Designing a minibinder against a DUF1835 domain-containing protein

Charged and polar groups are comfortable in water, so a binder that covers them must offer partners to replace the water it displaces. This is the problem posed by our site on the DUF1835 domain-containing protein from Psychrobacillus, where acidic loops, arginines and serines lie among scattered hydrophobic side chains.

Target sequence: MKRGVIIKKKIHHPFIYFFFEPNTVIVYKIETQIYLTVYDLRKHDCDIYKINAAIDFEYFHHENYEPAISYSYFINVDLMVEIVEEINLVIQDYLRKNFQKPEGPYHIVCFESTAGSLNVGLPRPKTVIAIPDNLSYGPLGKLDKKEDRKIREEWLYENINDELEEGIYTCKFSNSLRQIEDISESVPIYLWCGNNAAEQIGLRFMMYLLRKKKNTIYLLGDQIEEKKADISFTSQMDSKQIKSLFERNKESRQLSLEERSYYSEEWLKLIERMEVLRIWNDGEILGVPESFFDSLILETLEGLHAKQTEKDFIPVGEVIREMLISSEAKINLFFLEYRIRQLIYNGSLYIKGIPKSIDRYKVKLH

Starting binder: SKEEAEARFEYVEYMFKRYKERYYDDEFFRRLERALKAFRELIDEGADDEDLLDAYNQILGVFSDLRRR

Predicted starting complex, target first:
């Protein structure tokens, strides 16, 4: 059990107090109705107090004391997550007490870019909720549970060379879960889902989360009728395309109770699988070995070498770009970079440079 | 306000320049260019603060997806 550096907590609106041994109190002022991430907590300079043994935490009032000077007060990420989650519970209670019925529908999406396009392209009022986690790769599990989310987050941290600032997404997934939990049943819900693994898996997770909600639910995006065969992600659509799709289809695909149950049960089956890579193939989500794209990487590199007068190192980004242009690999570019590193480590590729990011190294076939 | 919108535009235009040569995903990059153009047009037209904020957040959403796994 890895919990428990927080010994006591108390709330004295607008302040929340956390007591830690030995004799340390952290005070946070809740100034907004916006959920926090770890990044947000680090940027907000919390007041830290040292209290002597004669002062009972239950009677401590920070207005009577001066805070200790501290420029860095969170080293343990698990502690910061615990503090953020406790603050967000208080924010959630406040939002519930001040609840006002929404005047427009909810929209739920898998990509922050899709959420942005919805907010620009669709008329107000509306509420857009993003769950920005690409579930086509990495371990799954009961992602509505902290422990399974932590396992997934650790796998992604260890294996995927993304460019995120520290803590910027920490707790963001759980914040989306809070928003979904508190969806009002008085308005319809639109779920946006393209013909790809990430969004199809996201749809099943969304339907699992919504399994007890009585809202009318409409599905958008899985019937993308656009003339280009390349458009399979809602994140590829701009605000005008989003508006057009919505106006044409907003009432045509209401999900039945049977369909809602089907998607929810599909989620429960997906989380029992052990594969860390999933693809969308002919209307099905298939778990595949994580090396599934490795042969395509090698074939792409072989094709690029054939264009060279003499075989030489090729930037990794060029290999990935060629794969993405061909539409044969509908997978996140950072996952492809991960596989290229595995091909280097197993001796299939030579390397020149440092395999830290896509723009820092080159590869070639033996 | 318009002054705040101009400052936000300068920030996201700077971020666009920094990422242009580092990313090989042409689709995300093309979407970012379109969103930047739309934001500029809204500023020049004197759109209200809510529309300006939405356009700014659209750009931030594209950056978030470009930087996230």
């Amino acid at each position: 059990m890895k919990r428990g550096v927080i010994i006591k907590k108390k709330i004295h609106h607008p302040f929340i107090y956390f007591f830690f041994e030995p004799n340390t109190v952290i005070v946070y002022k809740i100034e907004t109705q916006i959920y926090l991430t770890v990044y947000d907590l680090r940027k907000h300079d919390c007041d830290i107090y040292k209290i002597n043994a004669a002062i009972d935490f239950e009677y401590f009032h920070h207005e009577n004391y001066e805070p200790a000077i501290s420029y860095s007060y969170f080293i343990n990420v698990d502690l910061m997550v615990e503090i953020v989650e406790e603050i967000n519970l208080v924010i959630q209670d406040y939002l519930r007490k001040n609840f006002q019925k929404p005047e427009g529908p909810y929209h739920i999406v898998c990509f922050e870019s899709t959420a942005g396009s919805l907010n620009v392209g669709l008329p107000r009022p509306k509420t857009v909720i993003a769950i920005p986690d690409n579930l086509s790769y990495g371990p799954l599990g009961k992602l509505d549970k902290k422990e399974d989310r932590k396992i997934r987050e650790e796998w992604l941290y260890e294996n995927i060379n993304d460019e995120l600032e520290e803590g910027i997404y920490t707790c963001k997934f759980s914040n989306s879960l809070r928003q979904i939990e508190d969806i009002s049943e008085s308005v319809p819900i639109y779920l946006w889902c393209g013909n790809n693994a990430a969004e199809q898996i996201g749809l099943r997770f969304m339907m699992y989360l919504l399994r007890k909600k009585k809202n009318t639910i409409y599905l958008l995006g899985d019937q993308i009728e656009e003339k280009k065969a390349d458009i399979s992600f809602t994140s590829q659509m701009d605000s005008k395309q989003i508006k057009s799709l919505f106006e044409r289809n907003k009432e045509s695909r209401q999900l039945s109770l049977e369909e809602r149950s089907y998607y929810s049960e599909e989620w429960l089956k997906l989380i029992e699988r052990m594969e860390v890579l999933r693809i969308w193939n002919d209307g099905e989500i298939l778990g595949v070995p994580e090396s599934f794209f490795d042969s395509l990487i090698l074939e792409t590199l072989e094709g690029l070498h054939a264009k060279q007068t003499e075989k030489d190192f090729i930037p990794v980004g060029e290999v990935i770009r060629e794969m993405l242009i061909s539409s044969e690999a509908k997978i996140n570019l950072f996952f492809l970079e991960y596989r290229i590193r595995q091909l280097i480590y197993n001796g299939s590729l030579y390397i020149k440079g440092i395999p830290k990011s896509i723009d820092r190294y080159k590869v070639k076939l033996h | 306000s318009k002054e705040e919108a101009e400052a936000r535009f300068e920030y996201v235009e700077y971020m666009f320049k920094r990422y242009k040569e580092r990313y090989y995903d042409d689709e995300f990059f093309r979407r970012l260019e379109r969103a930047l153009k739309a934001f500029r047009e809204l500023i020049d037209e004197g759109a209200d603060d809510e529309d300006l904020l939405d356009a700014y957040n659209q750009i931030l959403g594209v950056f978030s997806d470009l930087r996230r796994r």

The binder has 69 residues and three helices. Each trial mutates the best design so far, called the reference, and is compared with it. All structures are computed, and every verdict on binding comes from a prediction about the interface rather than a measurement.

1. With threonine in place of Val62, the design is predicted to be an equivalent binder. Valine, in helix 3, rests against the target's Ser113, which the similarly shaped but more polar threonine only grazes. That contact seems to matter little, and the starting design remains the reference.

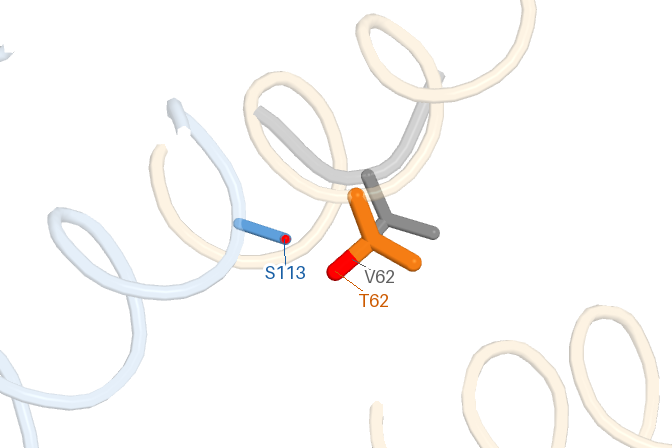
Threonine in place of Val62 beside target Ser113, with the old side chain gray, the new one orange and the target blue. In every panel, a dashed line is a polar contact in that particular model; some don't hold up in repeat predictions, and the text doesn't count them.

2. Here is what methionine in place of Glu50 and serine in place of Leu66 do to this binder: they leave predicted affinity about the same. Both sit in helix 3. Methionine gives up the salt bridge to target Arg124 but keeps the packing and backbone hydrogen bond, while the binder's Asp51 and Asp54 still pair with that arginine. Serine, like leucine, only brushes target Phe334. Neither mutation is kept.

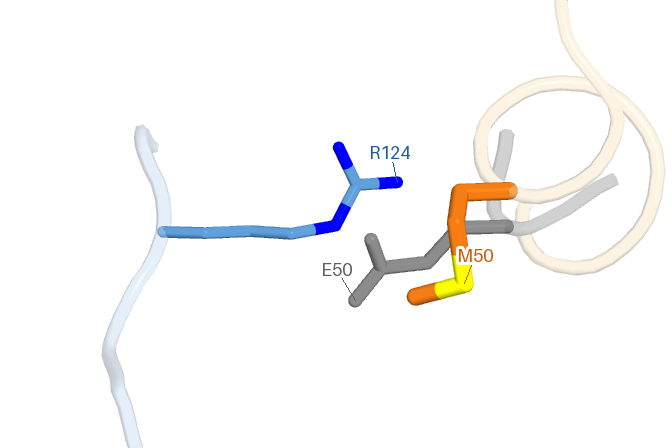
Methionine in place of Glu50, with target Arg124.

3. The model says that leucine in place of Tyr24 leaves the strength of the interface intact. From the loop after helix 1, tyrosine lies against the target's Gly317, Arg321 and Ile358, whereas leucine scarcely reaches Arg321. The ring apparently contributes less than its contacts suggest. The reference stands.

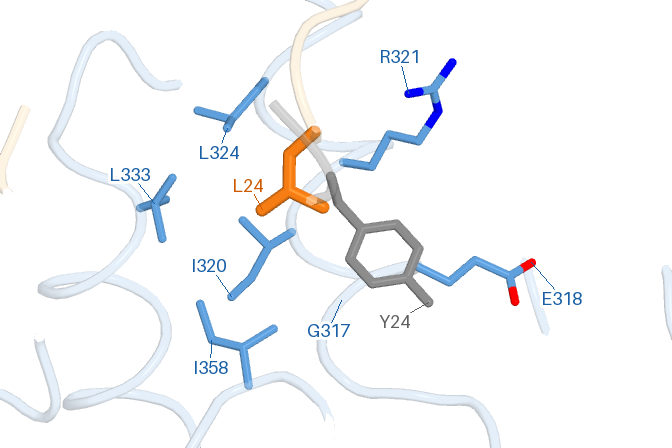
Leucine in place of Tyr24, near target Gly317, Arg321 and Ile358.

4. For the variant with phenylalanine in place of Tyr23, predicted affinity stays level with the reference. Without its hydroxyl, this loop residue loses the hydrogen bond to target Glu163 and has no persistent contact. Water may serve the glutamate about as well as the hydroxyl does. Tyrosine stays.

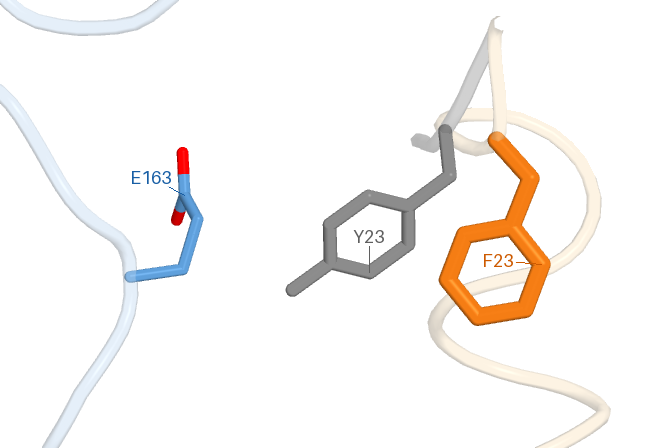
Phenylalanine in place of Tyr23, with target Glu163.

5. With glutamine in place of Glu50 and leucine in place of Arg68, the binder appears in the model to bind about as tightly. Glutamine still touches target Arg124 but cannot form a salt bridge. At the end of helix 3, leucine loses arginine's hydrogen bond to target Pro132 and its contacts with target Leu164 and Tyr169. It settles against the target's Phe111, Pro132 and Asp133, with a backbone hydrogen bond to Asn134. Gains may offset losses, and neither mutation is carried forward.

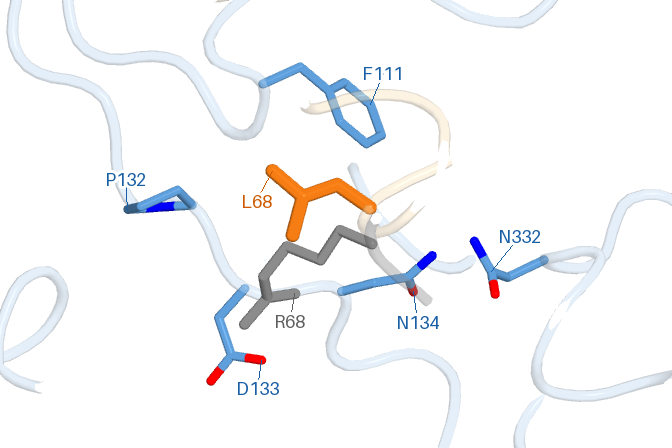
Leucine in place of Arg68 near target Phe111, Pro132, Asp133 and Asn134, with the old binder laid onto the new pose.

6. With histidine in place of Tyr24, the design is expected to prove an equivalent binder. Histidine stays against target Arg321 and hydrogen-bonds to it through the backbone, while the binder's Asp26 loses its salt bridge to that arginine. This may be an even exchange of polar interactions. The reference is unchanged.

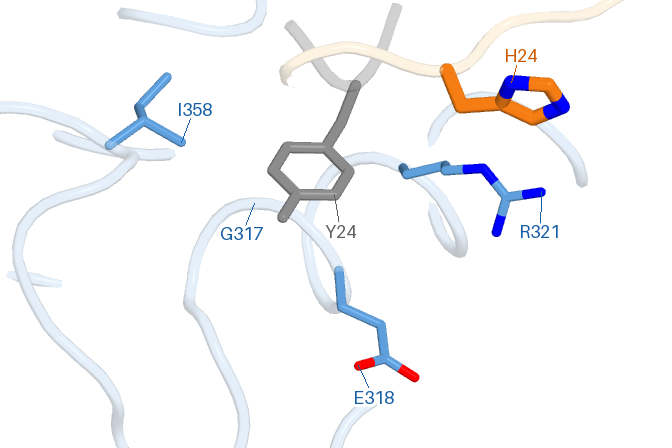
Histidine in place of Tyr24, near target Gly317, Glu318, Arg321 and Ile358.

7. Here is what asparagine in place of Arg69 does: it raises predicted affinity. The binder's terminal arginine lies along the target's Tyr137, Leu156 and Ile160 and forms a salt bridge with Asp162. Asparagine instead meets target Phe111 and makes a backbone hydrogen bond to target Asn332. Meanwhile the binder's Arg67 gains packing against target Asp162 and a hydrogen bond to its backbone. A shorter, neutral residue plausibly lets the whole end of the chain seat better, even at the price of a salt bridge. This design becomes the reference.

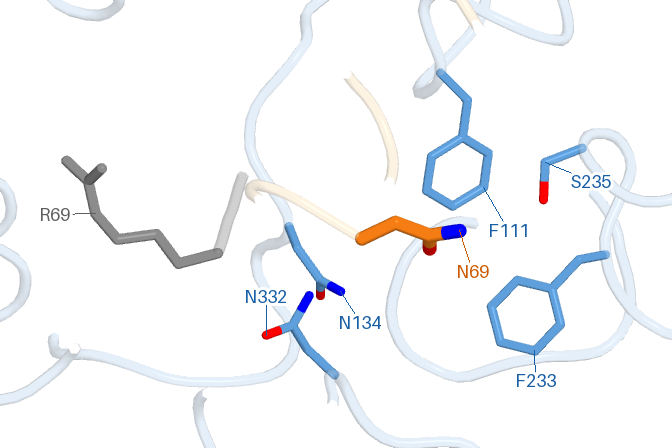
Asparagine in place of Arg69 near target Phe111, Asn134 and Asn332, with the old binder laid onto the new pose.

8. The model says that lysine in place of Arg31, together with leucine in place of Ser64, weakens the interface. In helix 2, lysine keeps the hydrogen bond to the backbone of target Ser235 but loses the packing there. In helix 3, leucine trades serine's hydrogen bond to target Glu112 for contact with the target's Glu112, Ile168 and Tyr169, including a backbone hydrogen bond to the tyrosine. Covering a carboxylate with a nonpolar group may be costly, although either mutation could be responsible. Both are dropped.

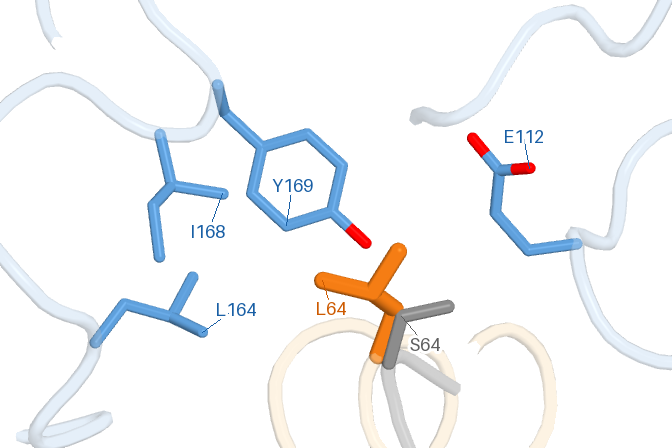
Leucine in place of Ser64, among target Glu112, Leu164, Ile168 and Tyr169.

9. For the variant with histidine in place of both Gln58 and Arg67, predicted affinity rises relative to the reference. Both positions lie in helix 3. His58 preserves the hydrogen bond to target Ser117 and the contact with Gly116, while its other packing shifts from target Ser117 and Val120 to Ser113. His67 preserves the hydrogen bond to the backbone of target Asp162 and the contact with Leu164, and now leans on target Glu163. Compact rings may supply these bonds with less flexibility to lose than long side chains, but neither mutation can be credited alone. Both enter the reference.

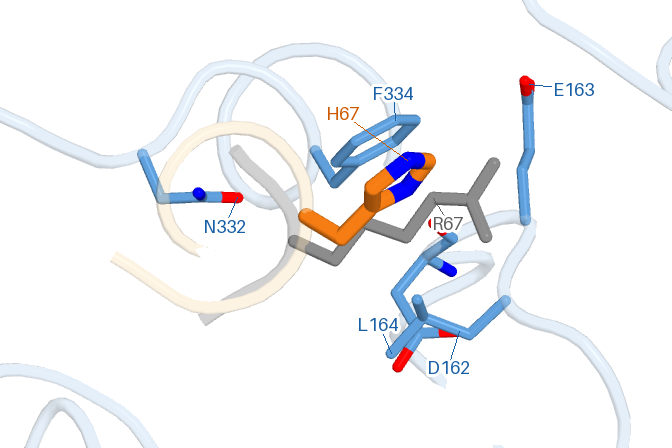
Histidine in place of Arg67, beside target Asp162, Glu163 and Leu164.

10. With lysine in place of Arg68, the binder is predicted to hold the target about as tightly. In the current reference, Arg68 forms a salt bridge with target Asp162 and lies against target Leu164 and Tyr169. Lysine, also long and positive, reproduces these contacts, which probably explains the tie. Arginine stays.

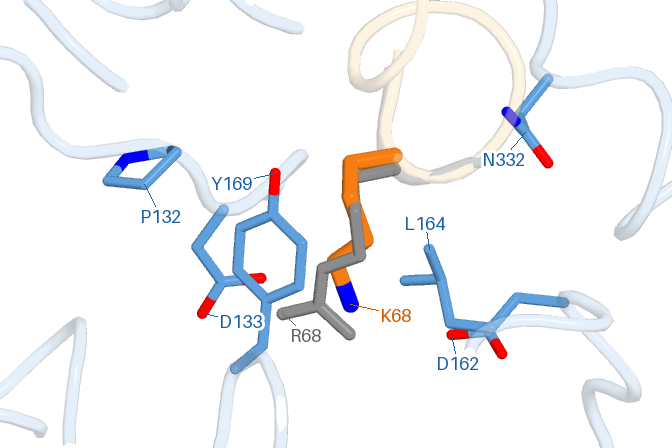
Lysine in place of Arg68, near target Asp162, Leu164 and Tyr169.

11. With phenylalanine in place of Leu66, the computed result is an equivalent binder. Leucine now touches target Leu333 and makes a backbone hydrogen bond to target Asn332. Phenylalanine does the same and also reaches target Phe334. There seems to be room for a larger hydrophobic group but no clear reward, and leucine is retained.

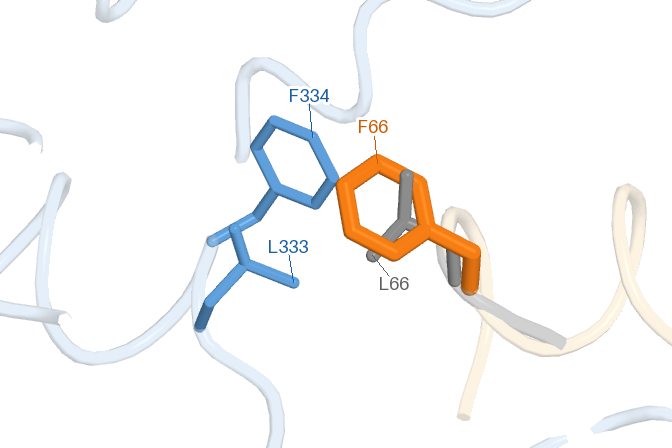
Phenylalanine in place of Leu66, with target Leu333 and Phe334.

12. Here is what glycine in place of Leu66 does: it lowers predicted affinity sharply. The backbone hydrogen bond to target Asn332 disappears, and only glancing contact with target Leu333 and Phe334 remains. The binder's Tyr23 also loses hold of target Glu163, and its Arg68 loses the salt bridge to target Asp162. Serine is tolerated here in trial 2, though in an earlier design, so lost bulk may be only part of the cause: flexible glycine probably also loosens the helix. The mutation is discarded.

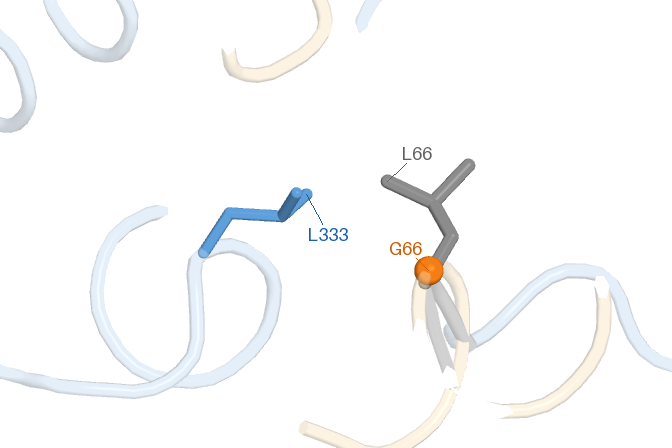
Glycine in place of Leu66, with target Leu333.

13. The model says that threonine in place of Arg68 leaves the interface about as strong. Threonine still touches target Tyr169 but gives up the target's Leu164 and the salt bridge with Asp162. The binder's Ser64 also loses its hydrogen bond to target Glu112. Since these losses are tolerated, that hydrogen bond alone is unlikely to explain trial 8, or that salt bridge trial 12. The reference stands.

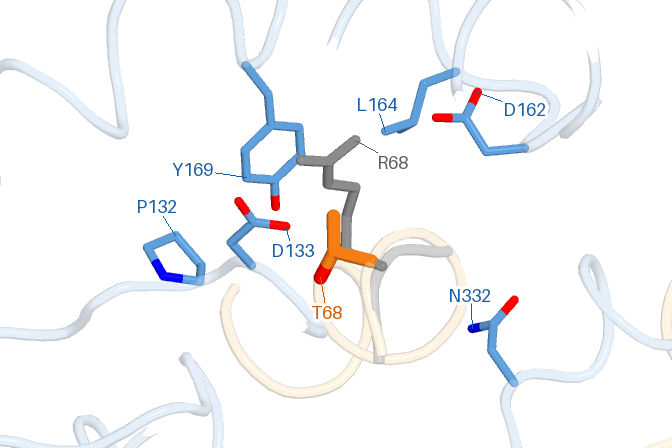
Threonine in place of Arg68, near target Asp162, Leu164 and Tyr169.

14. For histidine in place of Tyr24, now tried on the current reference, predicted affinity stays level. Tyrosine touches the target's Gly317 and Arg321, and the smaller ring keeps only Arg321. This agrees with trial 6, and the mutation is again left out.

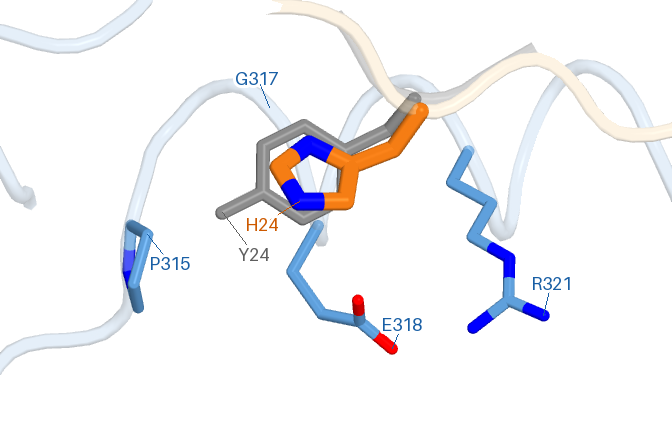
Histidine in place of Tyr24, near target Pro315, Gly317, Glu318 and Arg321.

15. With histidine in place of Tyr24 and glycine in place of His67, the binder appears in the model to bind less tightly. His24 retains tyrosine's contacts with target Gly317 and Arg321. Gly67 loses the hydrogen bond to target Asp162 and the close fit against target Glu163 and Leu164. Because His24 alone is neutral in trial 14, glycine is the likely cause, through lost contacts, a less stable helix or both. Neither mutation is kept.

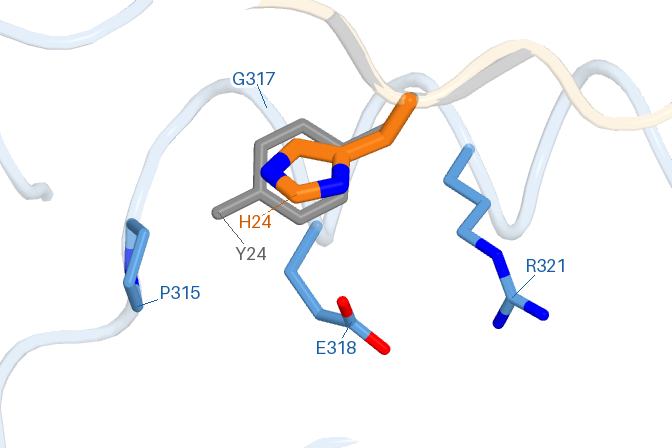
Histidine in place of Tyr24, with target Gly317 and Arg321 among the residues drawn.

16. With asparagine in place of Tyr24 and lysine in place of Glu50, the design is expected to be a comparable binder. Asparagine keeps contact with target Arg321 but not Gly317. Lysine still lies against target Arg124, although reversing the charge removes the salt bridge. The binder's Asp51 and Asp54 presumably satisfy that arginine well enough. The reference is unchanged.

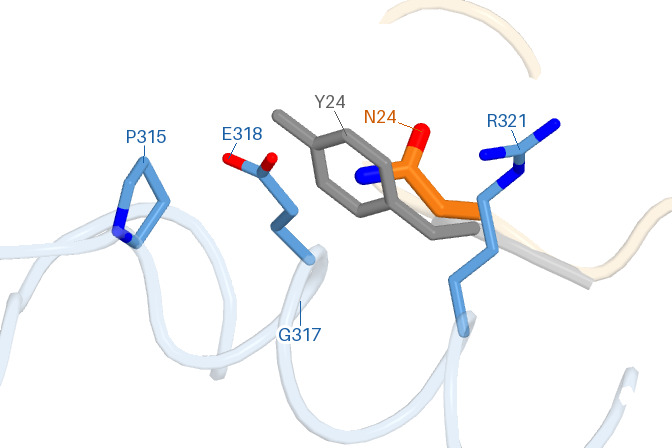
Asparagine in place of Tyr24, near target Gly317 and Arg321.

17. Here is what glutamine in place of Tyr24 and lysine in place of Val62 do: they keep predicted affinity about the same. Glutamine matches tyrosine's contacts with target Gly317 and Arg321, and lysine rests on target Ser113, which valine now only skims. As in trial 1, how closely position 62 meets that serine seems unimportant. Neither mutation is adopted.

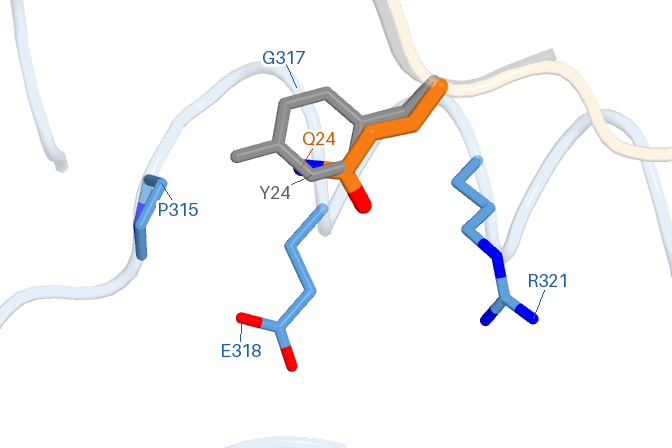
Glutamine in place of Tyr24, near target Gly317 and Arg321.

The best design overall comes from trial 9 and carries His58, His67 and Asn69. It is predicted to bind far better than the starting design, and its interface is modelled with confidence.

Final binder: SKEEAEARFEYVEYMFKRYKERYYDDEFFRRLERALKAFRELIDEGADDEDLLDAYNHILGVFSDLHRN

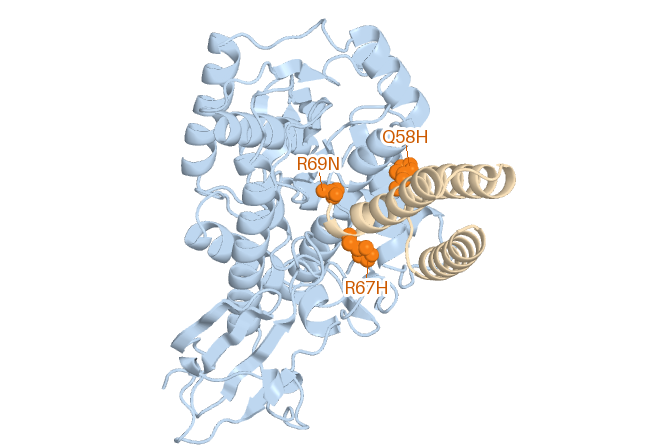
The final complex, with the target pale blue, the binder pale orange and the side chains that differ from the start as orange spheres.

What does this target want from a binder? The predictions favor a well-seated end of helix 3. On the binder, this means asparagine rather than arginine at position 69, and histidines at 58 and 67, supported only as a pair, which hydrogen-bond to the target's Ser117 and Asp162 backbone respectively. Leucine or phenylalanine suits binder position 66, beside target Leu333.

The modelled interface also includes polar pairings that no trial mutates: binder Asp51 and Asp54 with target Arg124, binder Asp26 with target Arg321, binder Arg22 with target Glu163 and Asp359, and binder Asp65 with target Glu112 and Ser113. Binder positions 23, 24, 50, 62 and 68 accept every replacement tried, even when a salt bridge or hydrogen bond is lost. The predictions disfavor glycine at binder position 66, probably glycine at 67 too, and the combination of lysine at 31 with leucine at 64.